# Minibinder mutations against a peptidase C39 domain protein

The target was a peptidase C39 domain-containing protein from Rhodospirillaceae, possibly a single domain of it. Its site combined strands, loops and a helical edge, with hydrophobic side chains bordered by many acidic ones.

Target sequence: MPEGSLPGLEVDTCFLRRLTTLARGRGLSVDPRAVGTRHGFTGDPVSLATVLAVAAEIGLPARHHRLDWRGLGALRDALPALMIFRDQSTAILDGFEGEEAEGGPAAVLVREDGDDDEPGEVTRLSLDRDDLGPLWCGDLLVFDI

Starting binder, 63 residues: QNPPPPISQLISQMREAFEVLRKEREKGLSGELYEKEEKEVRKTFREKVKEYLESPYFRRRRR

The predicted pose of the binder on its target:
């Protein structure tokens, strides 16, 4: 298949806060400061390979995908996922709005971090295609359940 | 010489604005007014995103 090697994608270290949130939601214990120290985080972006290694280390093995908007609906049963934006920052993809149509979902529901101390009202932000299109080139991580 | 907020921070700012709006809905803001105000928050978000993506700081980070 024509899918080649990784494109050299780098990711802002804020991804670790997102992964910690996801891991704690599954009942896993994560010390993000220790993880960052172990992997030598300096504040500069890290390689996608490092992100995947960290995800596996904390119990959230992940796979990288590059999708277009139309492909997002296929992930409905694989959420939450991690979106990687054009500036290397990240957010948690946590749901969809609207029924899947030819062009994909009407909107995606995202959050950056969550406090898991208040079960119930976690506010997820609805972004439609026009909101997200300029920010996102299709990169995301999908986690094993 | 601080760089502009990253996209995730812009998302966080938008989320906080919606939380305020949601609380107003709980206090009696009508569903129709909520939807109208939601569109204004989203318009502001789109404007801030455009400003960031056109900024010298983002363009310099193309690598």
């Amino acid at each position: 298949m024509p899918e080649g090697s990784l494109p050299g994608l780098e990711v802002d270290t804020c991804f670790l806060r997102r992964l910690t949130t996801l891991a704690r939601g599954r009942g896993l214990s994560v010390d993000p400061r220790a993880v960052g120290t172990r992997h030598g985080f300096t504040g500069d972006p890290v390689s996608l390979a490092t992100v995947l290694a960290v995800a596996a280390e904390i119990g959230l093995p992940a796979r990288h995908h590059r999708l277009d908007w139309r492909g997002l609906g296929a992930l409905r049963d694989a959420l939450p996922a991690l979106m990687i934006f054009r500036d290397q920052s990240t957010a948690i993809l946590d749901g969809f709005e609207g029924e899947e149509a030819e062009g994909g979902p009407a909107a995606v529901l995202v959050r950056e971090d969550g406090d898991d101390d208040e079960p119930g009202e976690v506010t997820r932000l609805s972004l439609d295609r026009d909101d997200l299109g300029p920010l996102w080139c299709g990169d995301l991580l999908v986690f094993d359940i | 010489q601080n760089p502009p907020p990253p996209i995730s921070q812009l998302i966080s700012q938008m989320r906080e604005a919606f939380e305020v709006l949601r609380k107003e809905r709980e206090k009696g803001l009508s569903g129709e007014l909520y939807e109208k105000e939601e569109k204004e928050v989203r318009k502001t978000f789109r404007e801030k995103v455009k400003e960031y993506l056109e900024s010298p700081y983002f363009r310099r980070r193309r690598r």

The binder's first two helices lay across target F85, L125, L127 and L135, and its short third helix met target R86, D87 and Q88. All structures and effects here were computed by a prediction model, and none was measured. Each design was compared with its parent, the best design up to that point.

## 1. V49P

Binder V49, in helix 2, rested against target L135. With proline there, the design was less likely to bind, by the model, and was dropped. No reliable pose emerged. Proline lacks the backbone NH that a helix needs, so it probably distorted this one.

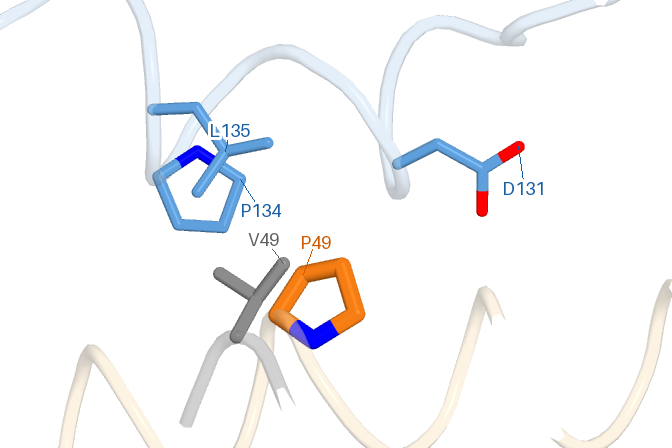
V49P near target D131, P134 and L135, with the old side chain gray, the new one orange and target residues blue. Only one of the repeated predictions is pictured each time, with dashes for its possible hydrogen bonds; only those that persist from model to model count as bonds in the text.

## 2. P6T

Binder P6, in the loop before helix 1, grazed target D87. Threonine was predicted to be helpful, and this design became the parent. T6 lightly touched target D87 and S89, while binder R61 lost its hydrogen bond to target Q88. These contacts hardly explained the gain, though threonine may have suited the start of the helix.

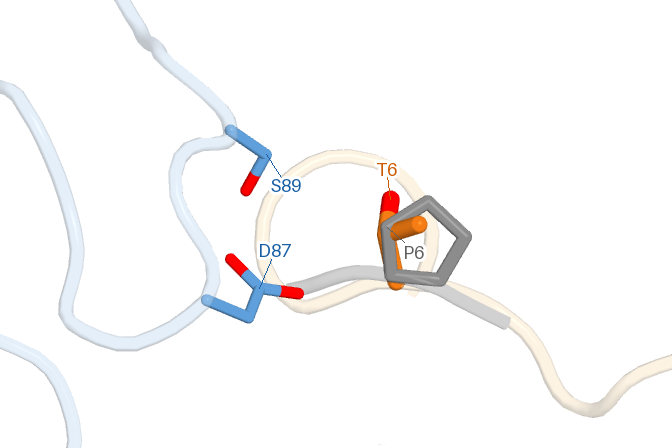
P6T beside target D87 and S89.

## 3. S12R, R15D and R42Y

In binder helix 1, S12 hydrogen-bonded to target E112, and R15 formed a salt bridge with E112 and lay against target T123. Binder R42, in helix 2, bonded to the target's S126 backbone and paired with its D131.

Predicted affinity decreased sharply, and the parent was retained. The model could not place the binder with confidence. Aspartate at 15 may have been repelled by target E112, and arginine may have been too large at 12, but the three effects were not separated here.

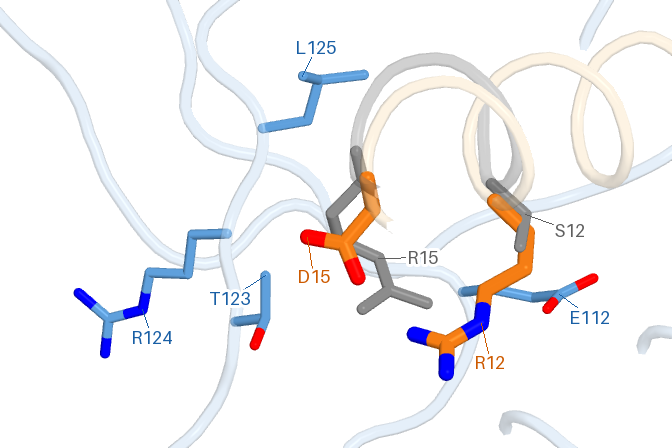
R15D and S12R with target E112, T123, R124 and L125.

## 4. F45Y and L53R

In binder helix 2, F45 contacted target L127 and L135, and L53 contacted target P134. The double mutant underperformed in silico and was set aside. Y45 touched target L127 and D131 but no longer L135, while R53 reached target P134 and L135. Binder F58 also lost target D87, and binder R61 its salt bridge to target D12. Both mutations brought polar groups to a hydrophobic patch, so either could have been responsible.

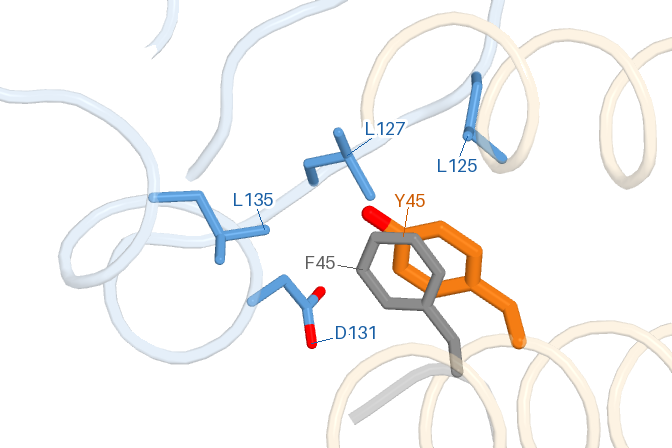
F45Y among target L125, L127, D131 and L135.

## 5. R42Y

This design changed only binder R42, the partner of target D131 and the S126 backbone. The mutation was predicted to be harmless but no improvement, so the parent stayed. Y42 kept the backbone hydrogen bond and leaned on target S126, although the bridge to D131 disappeared, as did that from binder R46 to target D128. Those pairs seemed dispensable, which pointed to the helix 1 mutations as the likelier problem in design 3.

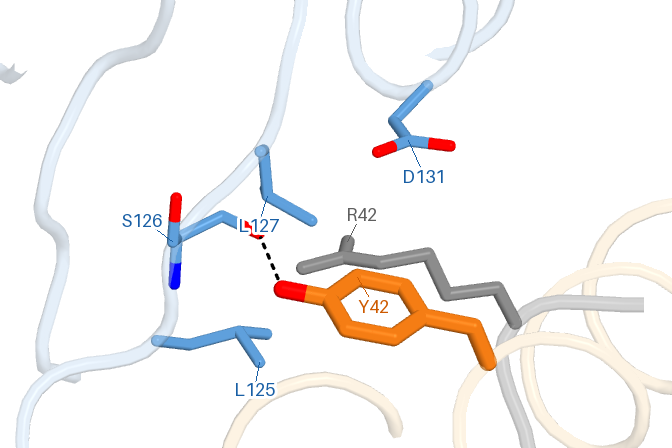
R42Y next to target L125, S126, L127 and D131.

## 6. I11A

Binder I11, in helix 1, nestled among target F85, L125 and L127. Alanine lowered predicted affinity and was not kept. A11 only brushed target E112 and L125, and binder S12 no longer pressed against E112. A methyl group was probably too small to fill this hydrophobic space.

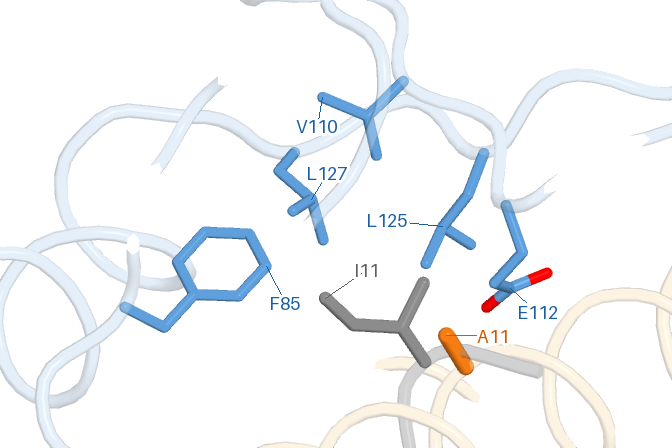
I11A with target F85, V110, E112, L125 and L127.

## 7. I11G, R46K and V49R

Binder I11 occupied the same hydrophobic space, while in helix 2, R46 bridged to target D128 and D131, and V49 met target L135. This combination badly underperformed in silico and was discarded, having yielded no dependable pose. Glycine removed a side chain that design 6 had suggested was important, and arginine put a charge beside a target leucine. Both were plausible causes, and the share due to R46K was unknown.

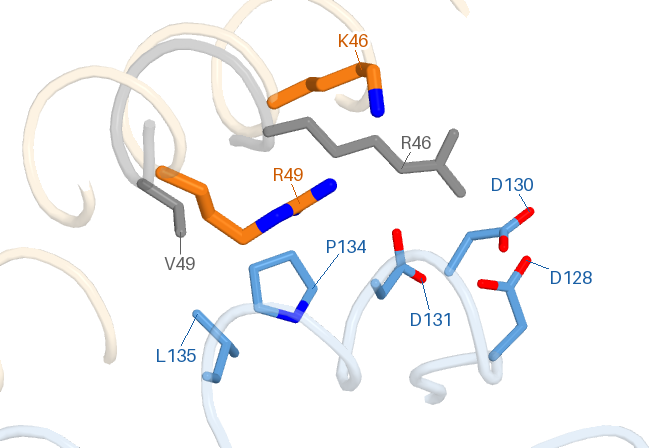
V49R and R46K laid onto the earlier design's pose, near target D128, D130, D131, P134 and L135.

## 8. M14L, R22A and R42E

In binder helix 1, M14 touched target L125 and R22 skimmed target T123. Binder R42 still engaged target S126 and D131. Predicted affinity was essentially unchanged, and the parent remained. L14 preserved the L125 contact, whereas A22 and E42 had no consistent partner. Binder F45 lost target L127, and binder R46 lost target D128. Neither replaced arginine appeared essential, although opposing effects could have cancelled.

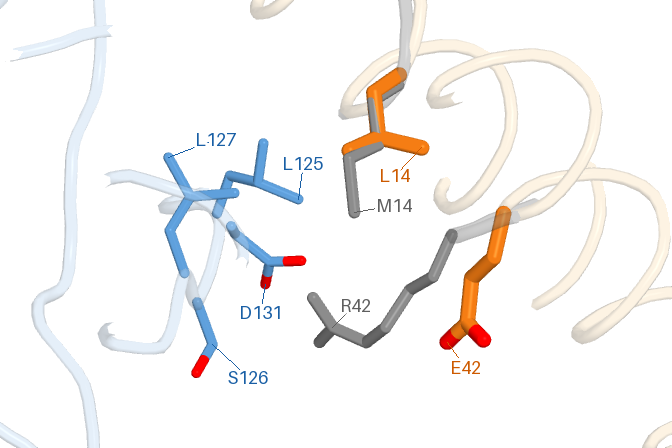
M14L and R42E near target L125, S126, L127 and D131.

## 9. F45Y

Binder F45, which sat against target L127 and L135, was now mutated alone. Tyrosine was predicted to be harmful and was rejected. As in design 4, the ring kept L127 but lost L135, suggesting that the hydroxyl fitted poorly among the target's leucines. This could account for that earlier decline without any contribution from L53R.

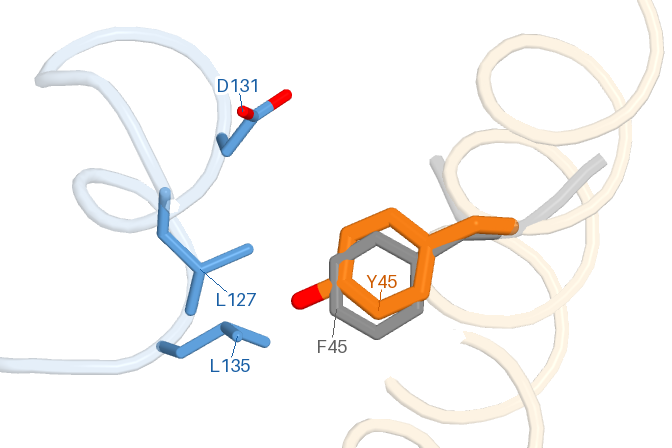
F45Y with target L127, D131 and L135.

## 10. R63Q

R63, the binder's last residue, had no lasting contact with the target. The glutamine variant was more likely to bind, by the model, and took over as parent. Q63 lay against target L9 and Q88, hydrogen-bonded to the backbone of target E10, and made a backbone-to-backbone bond with target R86. Removing a positive charge may have let the tail settle near that arginine.

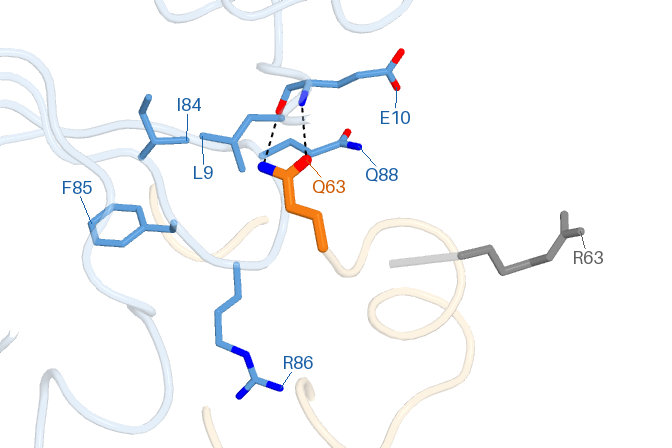
R63Q, with the old binder laid onto the new pose, near target L9, E10, I84, F85, R86 and Q88.

## 11. S8A and R62W

Binder S8, in helix 1, hydrogen-bonded through its backbone to target S89. Binder R62, in helix 3, sat close to the like-charged target R86. The pair outperformed the parent in silico, and both were carried forward.

A8 retained the backbone bond, and W62 spread over target R86, D87 and Q88. Binder R61 gave up its contacts with target D12 and D87. Trading repulsion for a broad aromatic contact was a plausible reason for the gain, but alanine also favors helices, and neither mutation was tested alone.

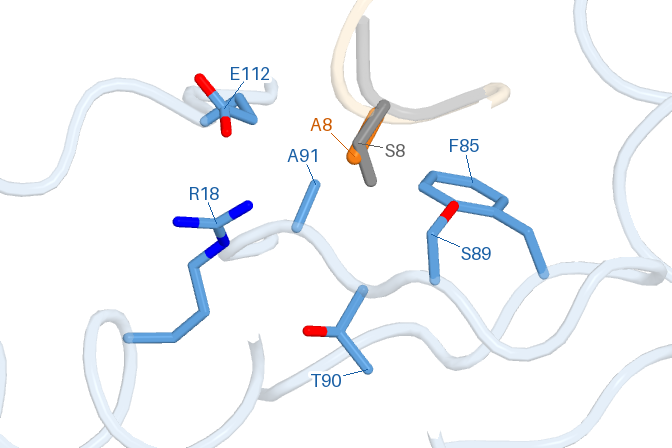
S8A with target R18, F85, S89, T90, A91 and E112.

## 12. G31A

Binder G31, in helix 2, made no regular target contact. Alanine was predicted to be neutral and was not adopted from this design. It too stayed clear of the target, and any helix stabilization was apparently too small to matter.

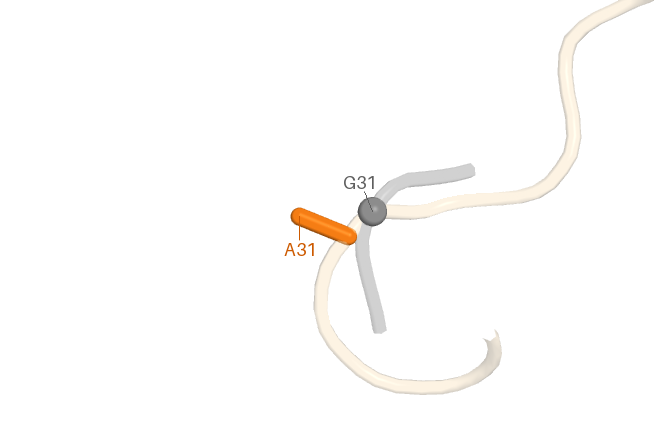
G31A, with no target residue close enough to be drawn.

## 13. E19R, G31A and R42M

Binder E19, in helix 1, only just reached target T123. Binder G31 lay away from the interface, and binder R42 bonded to target S126 and D131. Predicted affinity increased, and all three mutations entered the new parent.

R19 contacted target D116 and formed a salt bridge with D117. Binder R15 gained its own bridge to D117, plus hydrogen bonds to the target's D113 and T123 backbone. A31 still touched nothing on the target, and M42 made only glancing contacts with target L125, S126, L127 and D131. Since G31A and earlier changes at 42 had looked neutral, the charge reversal beside the acidic loop was the likeliest contributor, though it was never isolated.

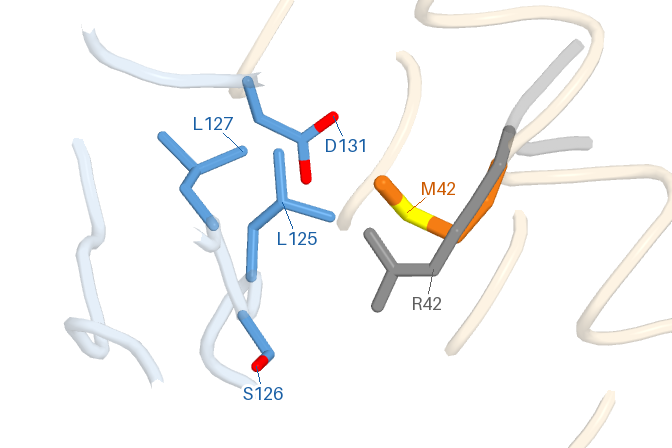
R42M beside target L125, S126, L127 and D131.

## 14. E38K

Binder E38, in helix 2, had no stable partner on the target. Reversing its charge left the design about as likely to bind, by the model, and the parent stood. K38 found no partner either, suggesting that extra positive charge did little unless it could reach an acidic group.

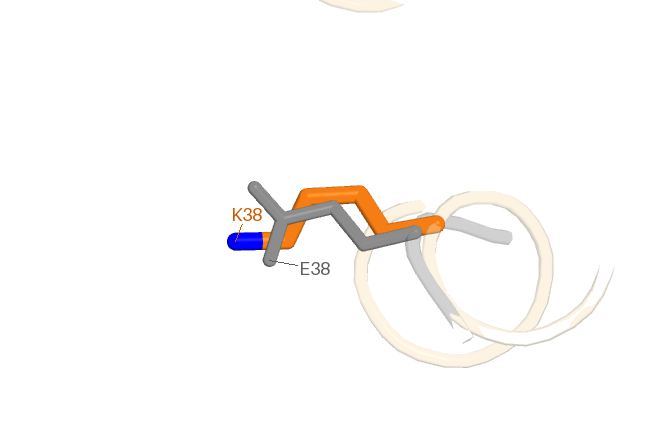
E38K, with no target residue near enough to show.

## 15. I7V

Binder I7, in helix 1, contacted target F85, D87 and L135, and its backbone hydrogen-bonded to D87. The valine design underperformed in silico and was not taken forward. V7 kept all those partners, and binder W62 even gained a backbone bond to target R86. The contacts therefore did not explain the decline, though the shorter side chain may have fitted less snugly.

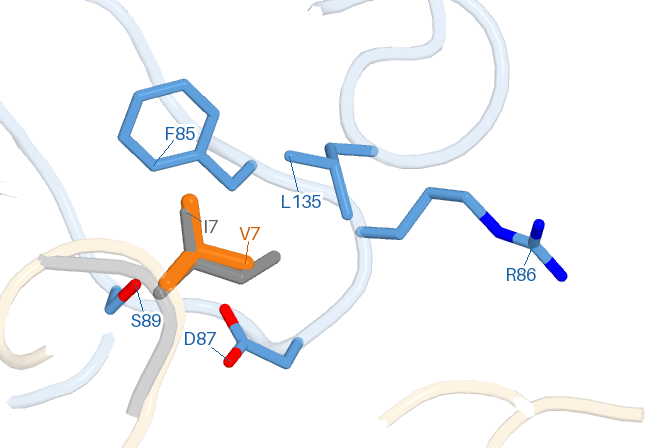
I7V among target F85, R86, D87, S89 and L135.

## 16. R46E

Binder R46, in helix 2, formed a salt bridge with target D131. With glutamate, predicted affinity decreased, so the parent was kept. E46 sat close to D131, probably turning an attraction into a repulsion.

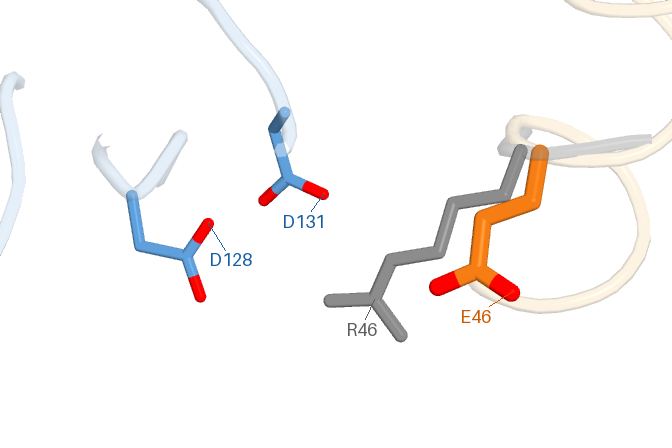
R46E near target D128 and D131.

## The resulting complex

Design 13 was the best overall, carrying P6T, S8A, E19R, G31A, R42M, R62W and R63Q. It far outperformed the starting binder in silico, with a confidently modelled interface, although the contacts seen for binder Q63 in design 10 were no longer evident.

Final sequence: QNPPPTIAQLISQMREAFRVLRKEREKGLSAELYEKEEKEVMKTFREKVKEYLESPYFRRRWQ

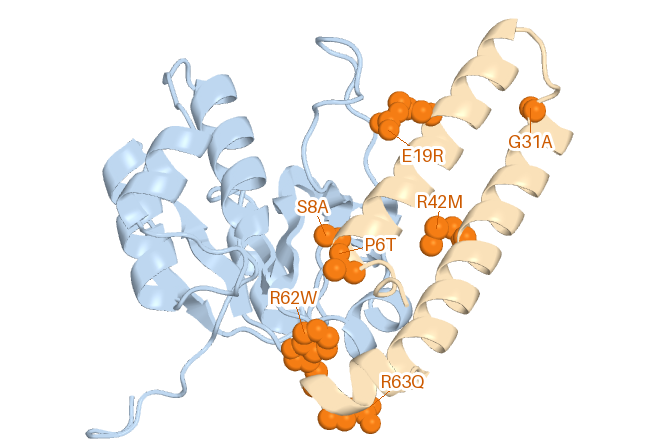
The whole final complex, with the target pale blue, the binder pale orange and side chains that differ from the start as orange spheres.

## What the target wants

The predictions favored a well-filled hydrophobic center, with binder I7, I11, F45 and V49 covering target F85, V110, L125, L127 and L135. Binder M14, F18 and L53 extended that surface.

At the edges, they favored positive side chains within reach of target acids: binder R15 and R19 at the loop bearing E112, D116 and D117, and binder R46 at D131. Binder S12 supplied a small hydrogen-bonding partner for target E112. Around target R86 and D87, the preferred designs had aromatic binder residues (Y52, F58 and W62) and an uncharged side chain at 63. Threonine was preferred to proline at binder position 6, while positions 31, 38 and 42 appeared tolerant.

The predictions argued against shrinking binder I7 or I11, adding a hydroxyl at 45, placing proline at 49, or putting an acid at 46. On the weaker evidence of combined mutations, they also disfavored an acid at binder position 15 and arginine at 12 or 49.